# Mutating a minibinder on the surface of SUKH-1

The surface we looked at was a patch of loops, flanked by strands and helices, where tyrosines and methionines lay among acidic side chains. It belonged to SUKH-1, an SMI1/KNR4 family protein from Bacteroidota, and a 70-residue helical minibinder covered it.

Our target: MGIFDIFRRKKDESYYHGEKEIISQHKFSTIEEIIEFMFQNQSELNIILYNKASDEEVELFEQSKIHLPDDIKQFYKFCNGFYSNEDMFRIIPLNEIIDNGDDEYLKNKTSFHIGEYMIYCDLWTIDINPNNKNDYIIYQNTGERIIILTKSFVEFLECYINRGVYEGLYNWAEIKKPKSGL

Our starting binder: SREEVFEMMREYGKEVAEAMQNMTKKERRKAYQGVKSILDELVEKGELTEEDVKELIKEFAEDVKRLFLG

Folding the sequences together gives this model.
Amino acid sequence: MGIFDIFRRKKDESYYHGEKEIISQHKFSTIEEIIEFMFQNQSELNIILYNKASDEEVELFEQSKIHLPDDIKQFYKFCNGFYSNEDMFRIIPLNEIIDNGDDEYLKNKTSFHIGEYMIYCDLWTIDINPNNKNDYIIYQNTGERIIILTKSFVEFLECYINRGVYEGLYNWAEIKKPKSGL
Amino acid sequence: SREEVFEMMREYGKEVAEAMQNMTKKERRKAYQGVKSILDELVEKGELTEEDVKELIKEFAEDVKRLFLG
């Protein structure tokens, strides 16, 4: 029996999900609670927070795109996004969102991609009501359909913190039934 | 067999991850959407399970991390 036979047996074991992922059950009511939790738990979450966006960076974004919801603006004034080495999930810095520009996956000019996964293999998009900046949705465009996840950035981040990408952000049907085919 | 389909998709995923190193952001997104579309079809046909797809995407993400981030 060679060394490659041992590797083949280990590879076969990858078909079995014998151990459940540990899913945390944190509850957050405000963006301030998430900000404090992430700051205090960076090591446990395996995330790196970017330095806060300056007032000038926020102003430039709002002139270039759209006024940010109050909760999202507060988030970016604390940290200009973050990234995870564990699962490659990332909240995109404001200047990078500007530099990315528009694409065919954006619903309209009031939309932008706020999150990315696996170096832009997948994206989460926010659409802000131009008549009420605190009225927005977060969705995914799969190329075939639009999946609406939530109207709350707090709920979006909570889902990621508790369940990650696979069991959380990709599993909204088990957590919440997304609107499909709109 | 399901195991044979799983192994074929694992190998395909590795090839796609390697090709992505030469792709733009838009090309990577379209390539990933294509991979997910194929996996969804295989589940619909009963050739893979939903759990198989989760494992394949997890392995794909690990390949992307290794190839792009070291």

All the structures and binding effects here were computed, and only experiments could confirm them. Each mutant was made from the baseline, the best design up to that point, and compared with it.

## Glu3Leu and Phe60Asn

With Glu3Leu and Phe60Asn, the model suggested, the binder might well bind far less avidly. Position 3, in helix 1, went from no lasting contact to grazing the target's Tyr15. In helix 3, Phe60 had rested against the target's Met118, which asparagine hardly reached, and the binder shifted. Losing that hydrophobic cover was a plausible cause, though neither mutation was tried alone.

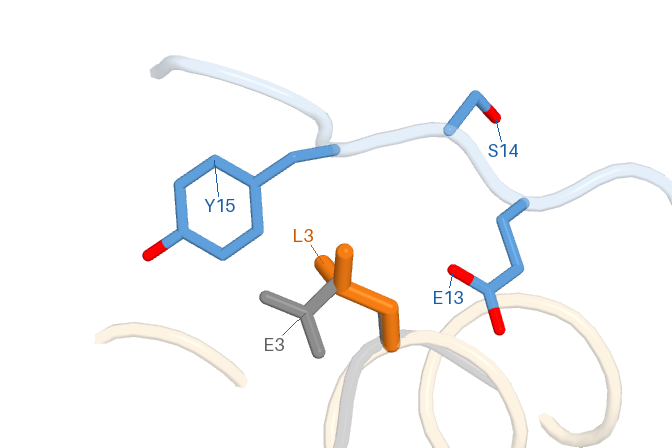
Glu3Leu near the target's Tyr15, with the old binder overlaid on the new placement: old side chain gray, new one orange, target residues blue. Here and below, any dashes link polar atoms that lie close in one sampled model; the text goes by what most predictions agree on, which may be fewer bonds.

## Lys25Ile and Glu55Gln

On this prediction, Lys25Ile with Glu55Gln would make binding weaker. Lys25, in helix 2, had leaned on the target's Tyr120 and hydrogen-bonded to its Asn100. Isoleucine, lacking a polar tip, kept only the packing. Position 55, in helix 3, lost a faint contact with the target's His17. The binder moved, and its Arg28 let go of the target's Ile119 backbone.

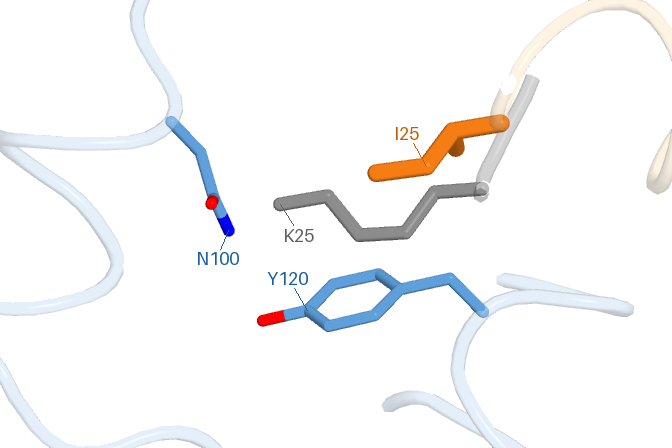
Lys25Ile beside the target's Asn100 and Tyr120.

## Arg28Gly and Glu55Met

After Arg28Gly and Glu55Met, the binder likely bound much more loosely. Arg28, in helix 2, had hydrogen-bonded to the target's Ile119 backbone, whereas glycine only brushed the target's Cys121. Met55 found no stable partner, the binder shifted, and Lys25 lost its hydrogen bond. Glycine may also have destabilized the helix.

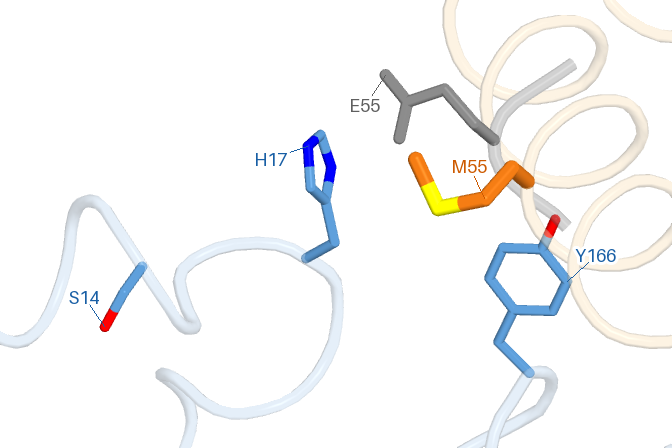
Glu55Met with the target's Ser14, His17 and Tyr166.

## Tyr32Met and Gln33Val

For Tyr32Met with Gln33Val, the computed verdict was a severely impaired binder. In helix 2, Tyr32 had nestled against the target's Met118, Cys121 and Asp122 and hydrogen-bonded to its Tyr170. Gln33 had hydrogen-bonded to the target's Tyr105. Neither replacement could readily supply those bonds, and the mutant could not be placed reliably, so its contacts were unknown.

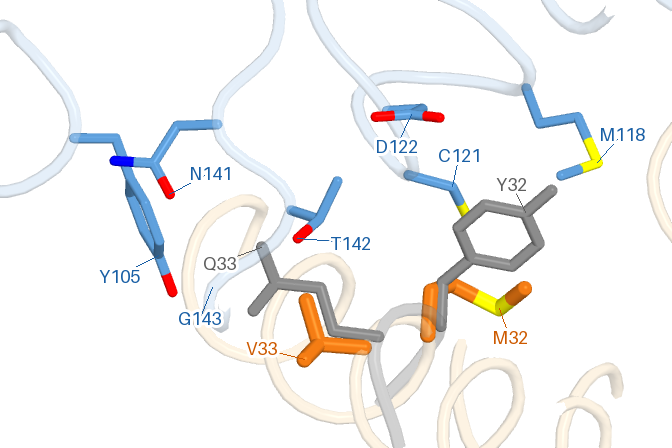
Tyr32Met and Gln33Val overlaid on the earlier design's placement, near the target's Tyr105, Met118, Cys121 and Asp122.

## Ser37Lys and Glu50Arg

With Ser37Lys and Glu50Arg, the binder was predicted to bind more avidly. In helix 2, serine's hydrogen bond to the target's Glu144 became a lysine salt bridge. In helix 3, Glu50 had held no lasting contact, but Arg50 hydrogen-bonded to the target's Asn171 and, through backbone, to its Tyr166. The binder resettled, with Gln33 reaching the target's Asp122 and Lys36 its Tyr170. Added positive charge probably suited this acidic surface. The pair became our baseline.

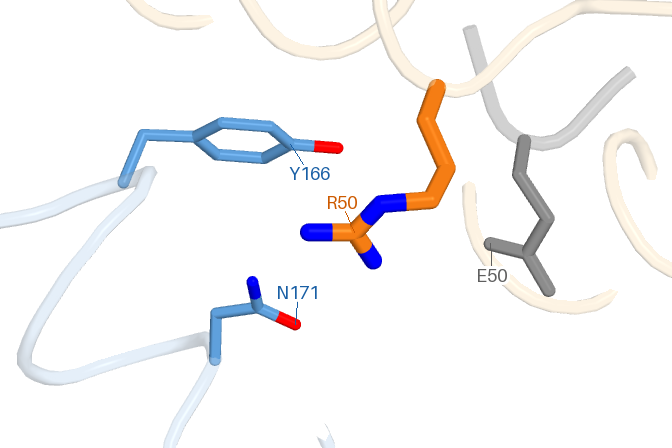
Glu50Arg beside the target's Tyr166 and Asn171.

## Val53Leu and Lys54Phe

By this calculation, Val53Leu with Lys54Phe would leave binding about the same. In helix 3, leucine lost valine's contact with the target's Tyr166. Phe54 gave up lysine's salt bridge to the target's Glu167, but still lay against Tyr166 and Glu167 and also reached Asn171. Gains and losses may have cancelled, and the baseline stood.

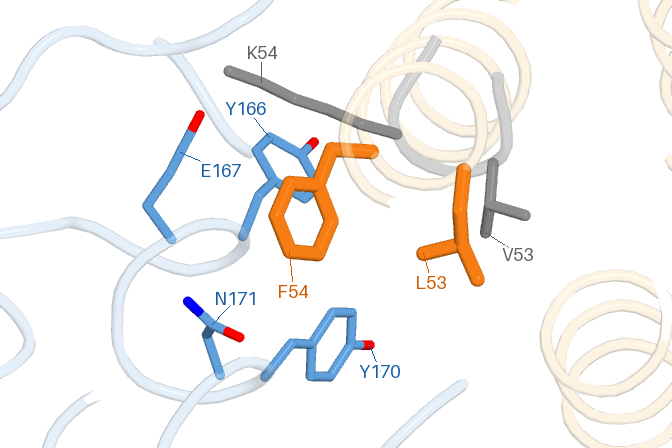
Val53Leu and Lys54Phe with the target's Tyr166, Glu167, Tyr170 and Asn171.

## Lys25Leu and Leu69Ala

After Lys25Leu and Leu69Ala, the binder likely held on more loosely. Like isoleucine earlier, Leu25 could not hydrogen-bond to the target's Asn100, and it only skimmed Ile119 and Tyr120. At the end of helix 3, alanine fell short of the target's Ile119, which Leu69 had covered. The binder shifted, and a new salt bridge from Arg50 to the target's Glu167 apparently did not compensate.

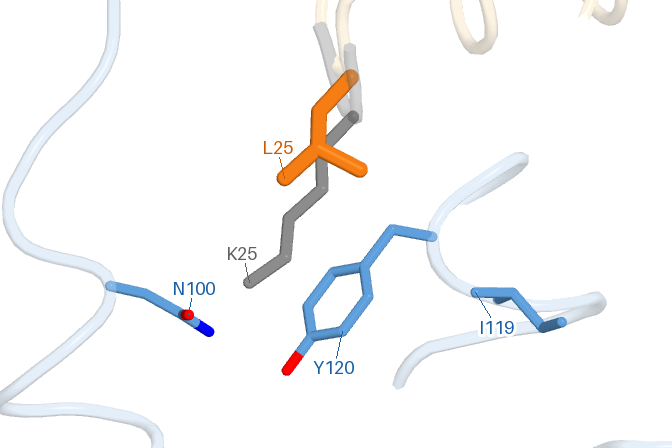
Lys25Leu near the target's Asn100, Ile119 and Tyr120.

## Val53Ala and Leu69Ala

The predicted verdict on Val53Ala with Leu69Ala was an impaired binder. Ala53 retained only a trace of valine's contact with the target's Tyr166, and Ala69 again missed its Ile119. Trimming both side chains probably left less hydrophobic surface buried.

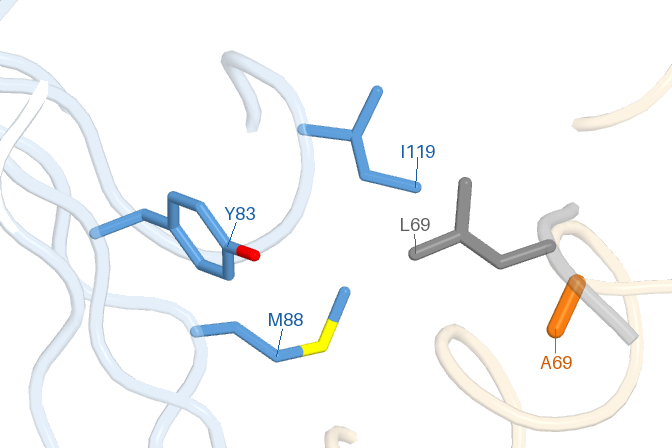
Leu69Ala with the target's Tyr83, Met88 and Ile119.

## Lys54Gly and Ala61Val

With Lys54Gly and Ala61Val, the modelled binder might well bind more avidly. Glycine surrendered the salt bridge to the target's Glu167 and scarcely met Tyr166. Further along helix 3, Ala61 had touched just the target's Met118, while valine also reached Asp87, Met88 and Tyr117. The binder's Tyr32 and Val64 gained packing, although Leu69 left the target's Ile119. My inference was that valine filled spare room, but it was never tested alone. Both mutations joined the baseline.

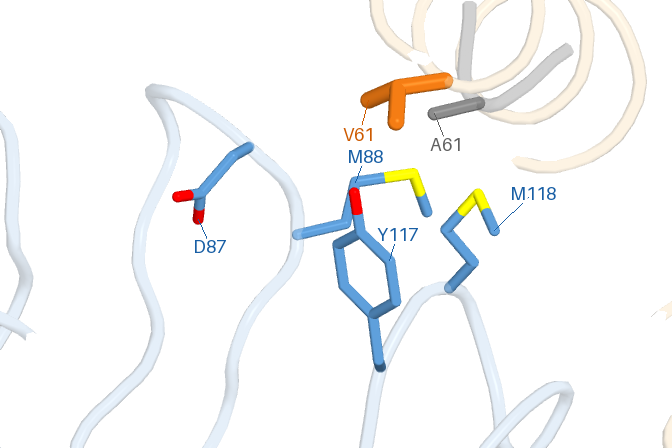
Ala61Val among the target's Asp87, Met88, Tyr117 and Met118.

## Arg29Asp and Phe68Gln

On this prediction, Arg29Asp with Phe68Gln would make binding far weaker. Arg29, in helix 2, had stretched along the target's Tyr105, Cys121 and Leu123 and hydrogen-bonded to its Asn141 backbone. Phe68, in helix 3, had covered the target's Ile119. No trustworthy complex emerged. A short acid near an acidic surface, or a polar group facing isoleucine, could each have been responsible.

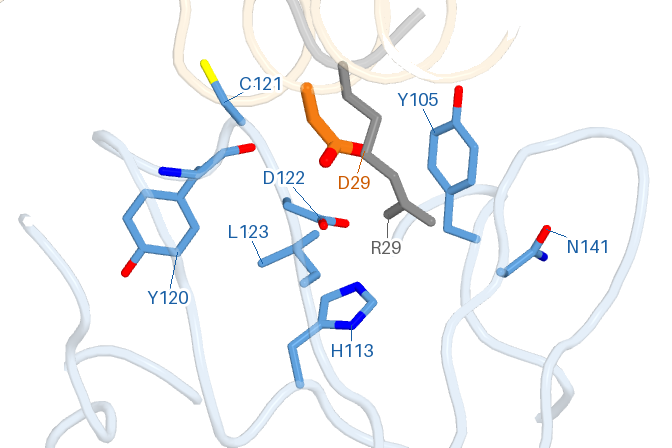
Arg29Asp near the target's Tyr105, Cys121, Leu123 and Asn141.

## Glu55Gln and Ile57Tyr

After Glu55Gln and Ile57Tyr, the binder likely bound much as before. Position 55, previously free, now met the target's Tyr16. In helix 3, Tyr57 kept isoleucine's contact with the target's Tyr166 and added Tyr170. However, the binder moved and Arg50 lost its backbone hydrogen bond, perhaps offsetting the extra packing. The baseline stayed.

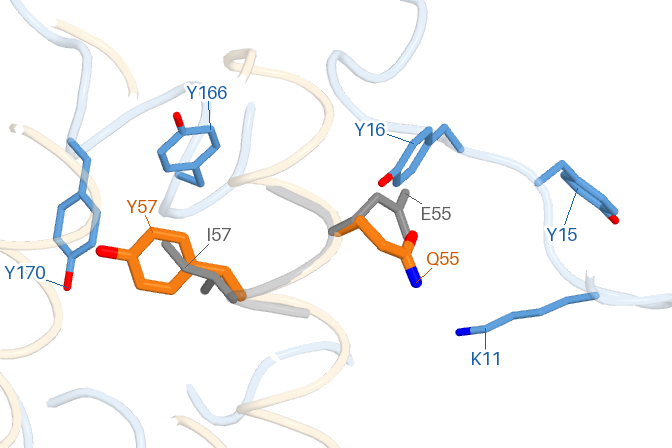
Glu55Gln and Ile57Tyr near the target's Tyr16, Tyr166 and Tyr170, with the old binder overlaid on the new placement.

## Arg29Ile and Ile57Arg

Arg29Ile with Ile57Arg drew a computed verdict of badly impaired binding. Ile29 still touched the target's Tyr105 and Leu123, but lost Cys121 and the bond to Asn141. Arg57 lay against the target's Tyr166 and Tyr170, as Tyr57 had. The binder shifted, and Tyr32 lost its hydrogen bond. With both replacements of Arg29 faring so poorly, I suspected that its length and polar tip mattered.

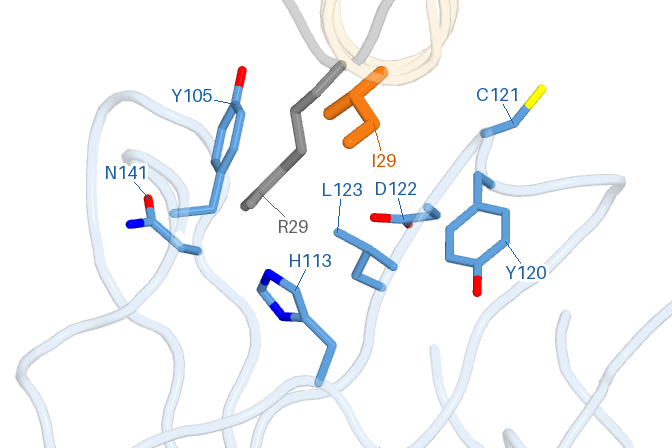
Arg29Ile near the target's Tyr105, Cys121, Leu123 and Asn141.

## Val64Gln and Lys65Arg

With Val64Gln and Lys65Arg, the binder was expected to bind about as before. In helix 3, Gln64 kept valine's contact with the target's Met88 but lost Met118. Arg65 reproduced lysine's packing on Met88 and its hydrogen bond to the target's Asn85 backbone. This part of the interface seemed tolerant, and we kept the baseline.

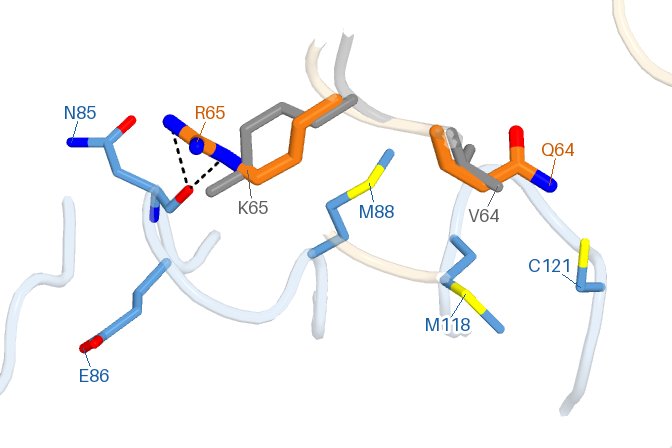
Val64Gln and Lys65Arg with the target's Asn85, Met88 and Met118.

## Arg28Tyr and Arg50Lys

According to the model, Arg28Tyr with Arg50Lys would make binding much weaker. Tyr28 preserved the hydrogen bond to the target's Ile119 backbone and the contact with Cys121. Lys50 kept the backbone bond to the target's Tyr166 but stopped packing against it. Elsewhere, Lys25 lost its hydrogen bond and Tyr32 left the target's Tyr117. These modest changes did not fully explain so large a drop.

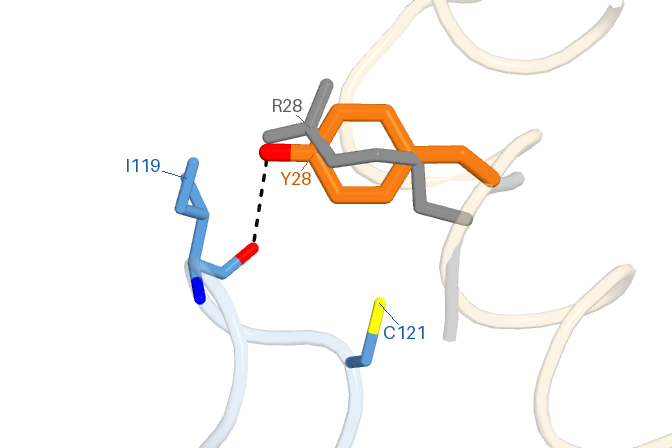
Arg28Tyr beside the target's Ile119 and Cys121.

## Tyr32Lys and Arg50Trp

After Tyr32Lys and Arg50Trp, the binder likely bound far more loosely. Tyr32 had sat among the target's Tyr117, Met118, Cys121, Asp122 and Tyr170, and Arg50 against its Tyr166. The mutant had no dependable placement. As with methionine earlier, a flexible chain probably could not replace the tyrosine ring and hydroxyl, although tryptophan may have contributed.

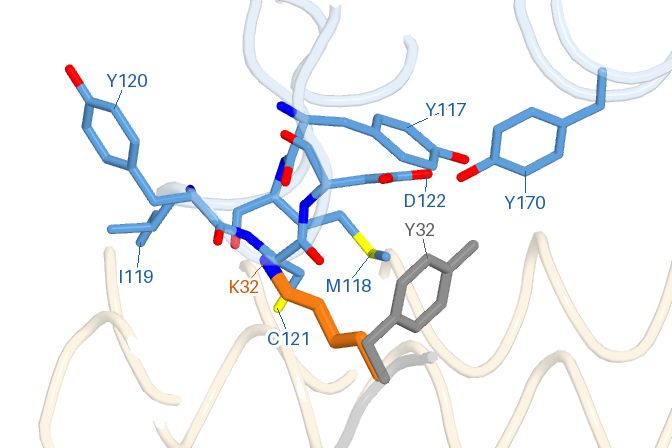
Tyr32Lys overlaid on the earlier design's placement, among the target's Tyr117, Met118, Cys121, Asp122 and Tyr170.

## What this surface asked of a binder

The best design carried Ser37Lys, Glu50Arg, Lys54Gly and Ala61Val. It was predicted to bind far better than the start, with a confidently modelled interface.

Its sequence: SREEVFEMMREYGKEVAEAMQNMTKKERRKAYQGVKKILDELVEKGELTREDVGELIKEFVEDVKRLFLG

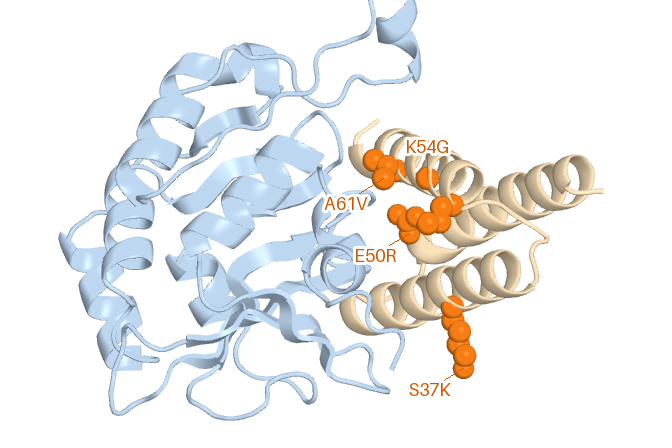
The final complex, with the target pale blue, the binder pale orange and side chains changed from the start as orange spheres.

Because mutations came in pairs, our lessons about single positions remained inferences. On helix 2, the predictions favored Tyr32 beside the target's Met118 and Tyr170, with long, basic hydrogen-bond donors at 25, 28 and 29. They also favored lysine at 37, facing the target's Glu144.

On helix 3, they favored arginine at 50 near the target's Tyr166, and hydrophobic cover for its Met88, Met118 and Ile119 from Phe60, Val61 and Phe68. Positions 54, 55, 57, 64 and 65 each accepted some change, and the salt bridge at 54 appeared dispensable.

The predictions argued against replacing Tyr32, stripping the basic tips from 25, 28 or 29, making the phenylalanines polar, or shrinking Leu69 alongside other losses of contact.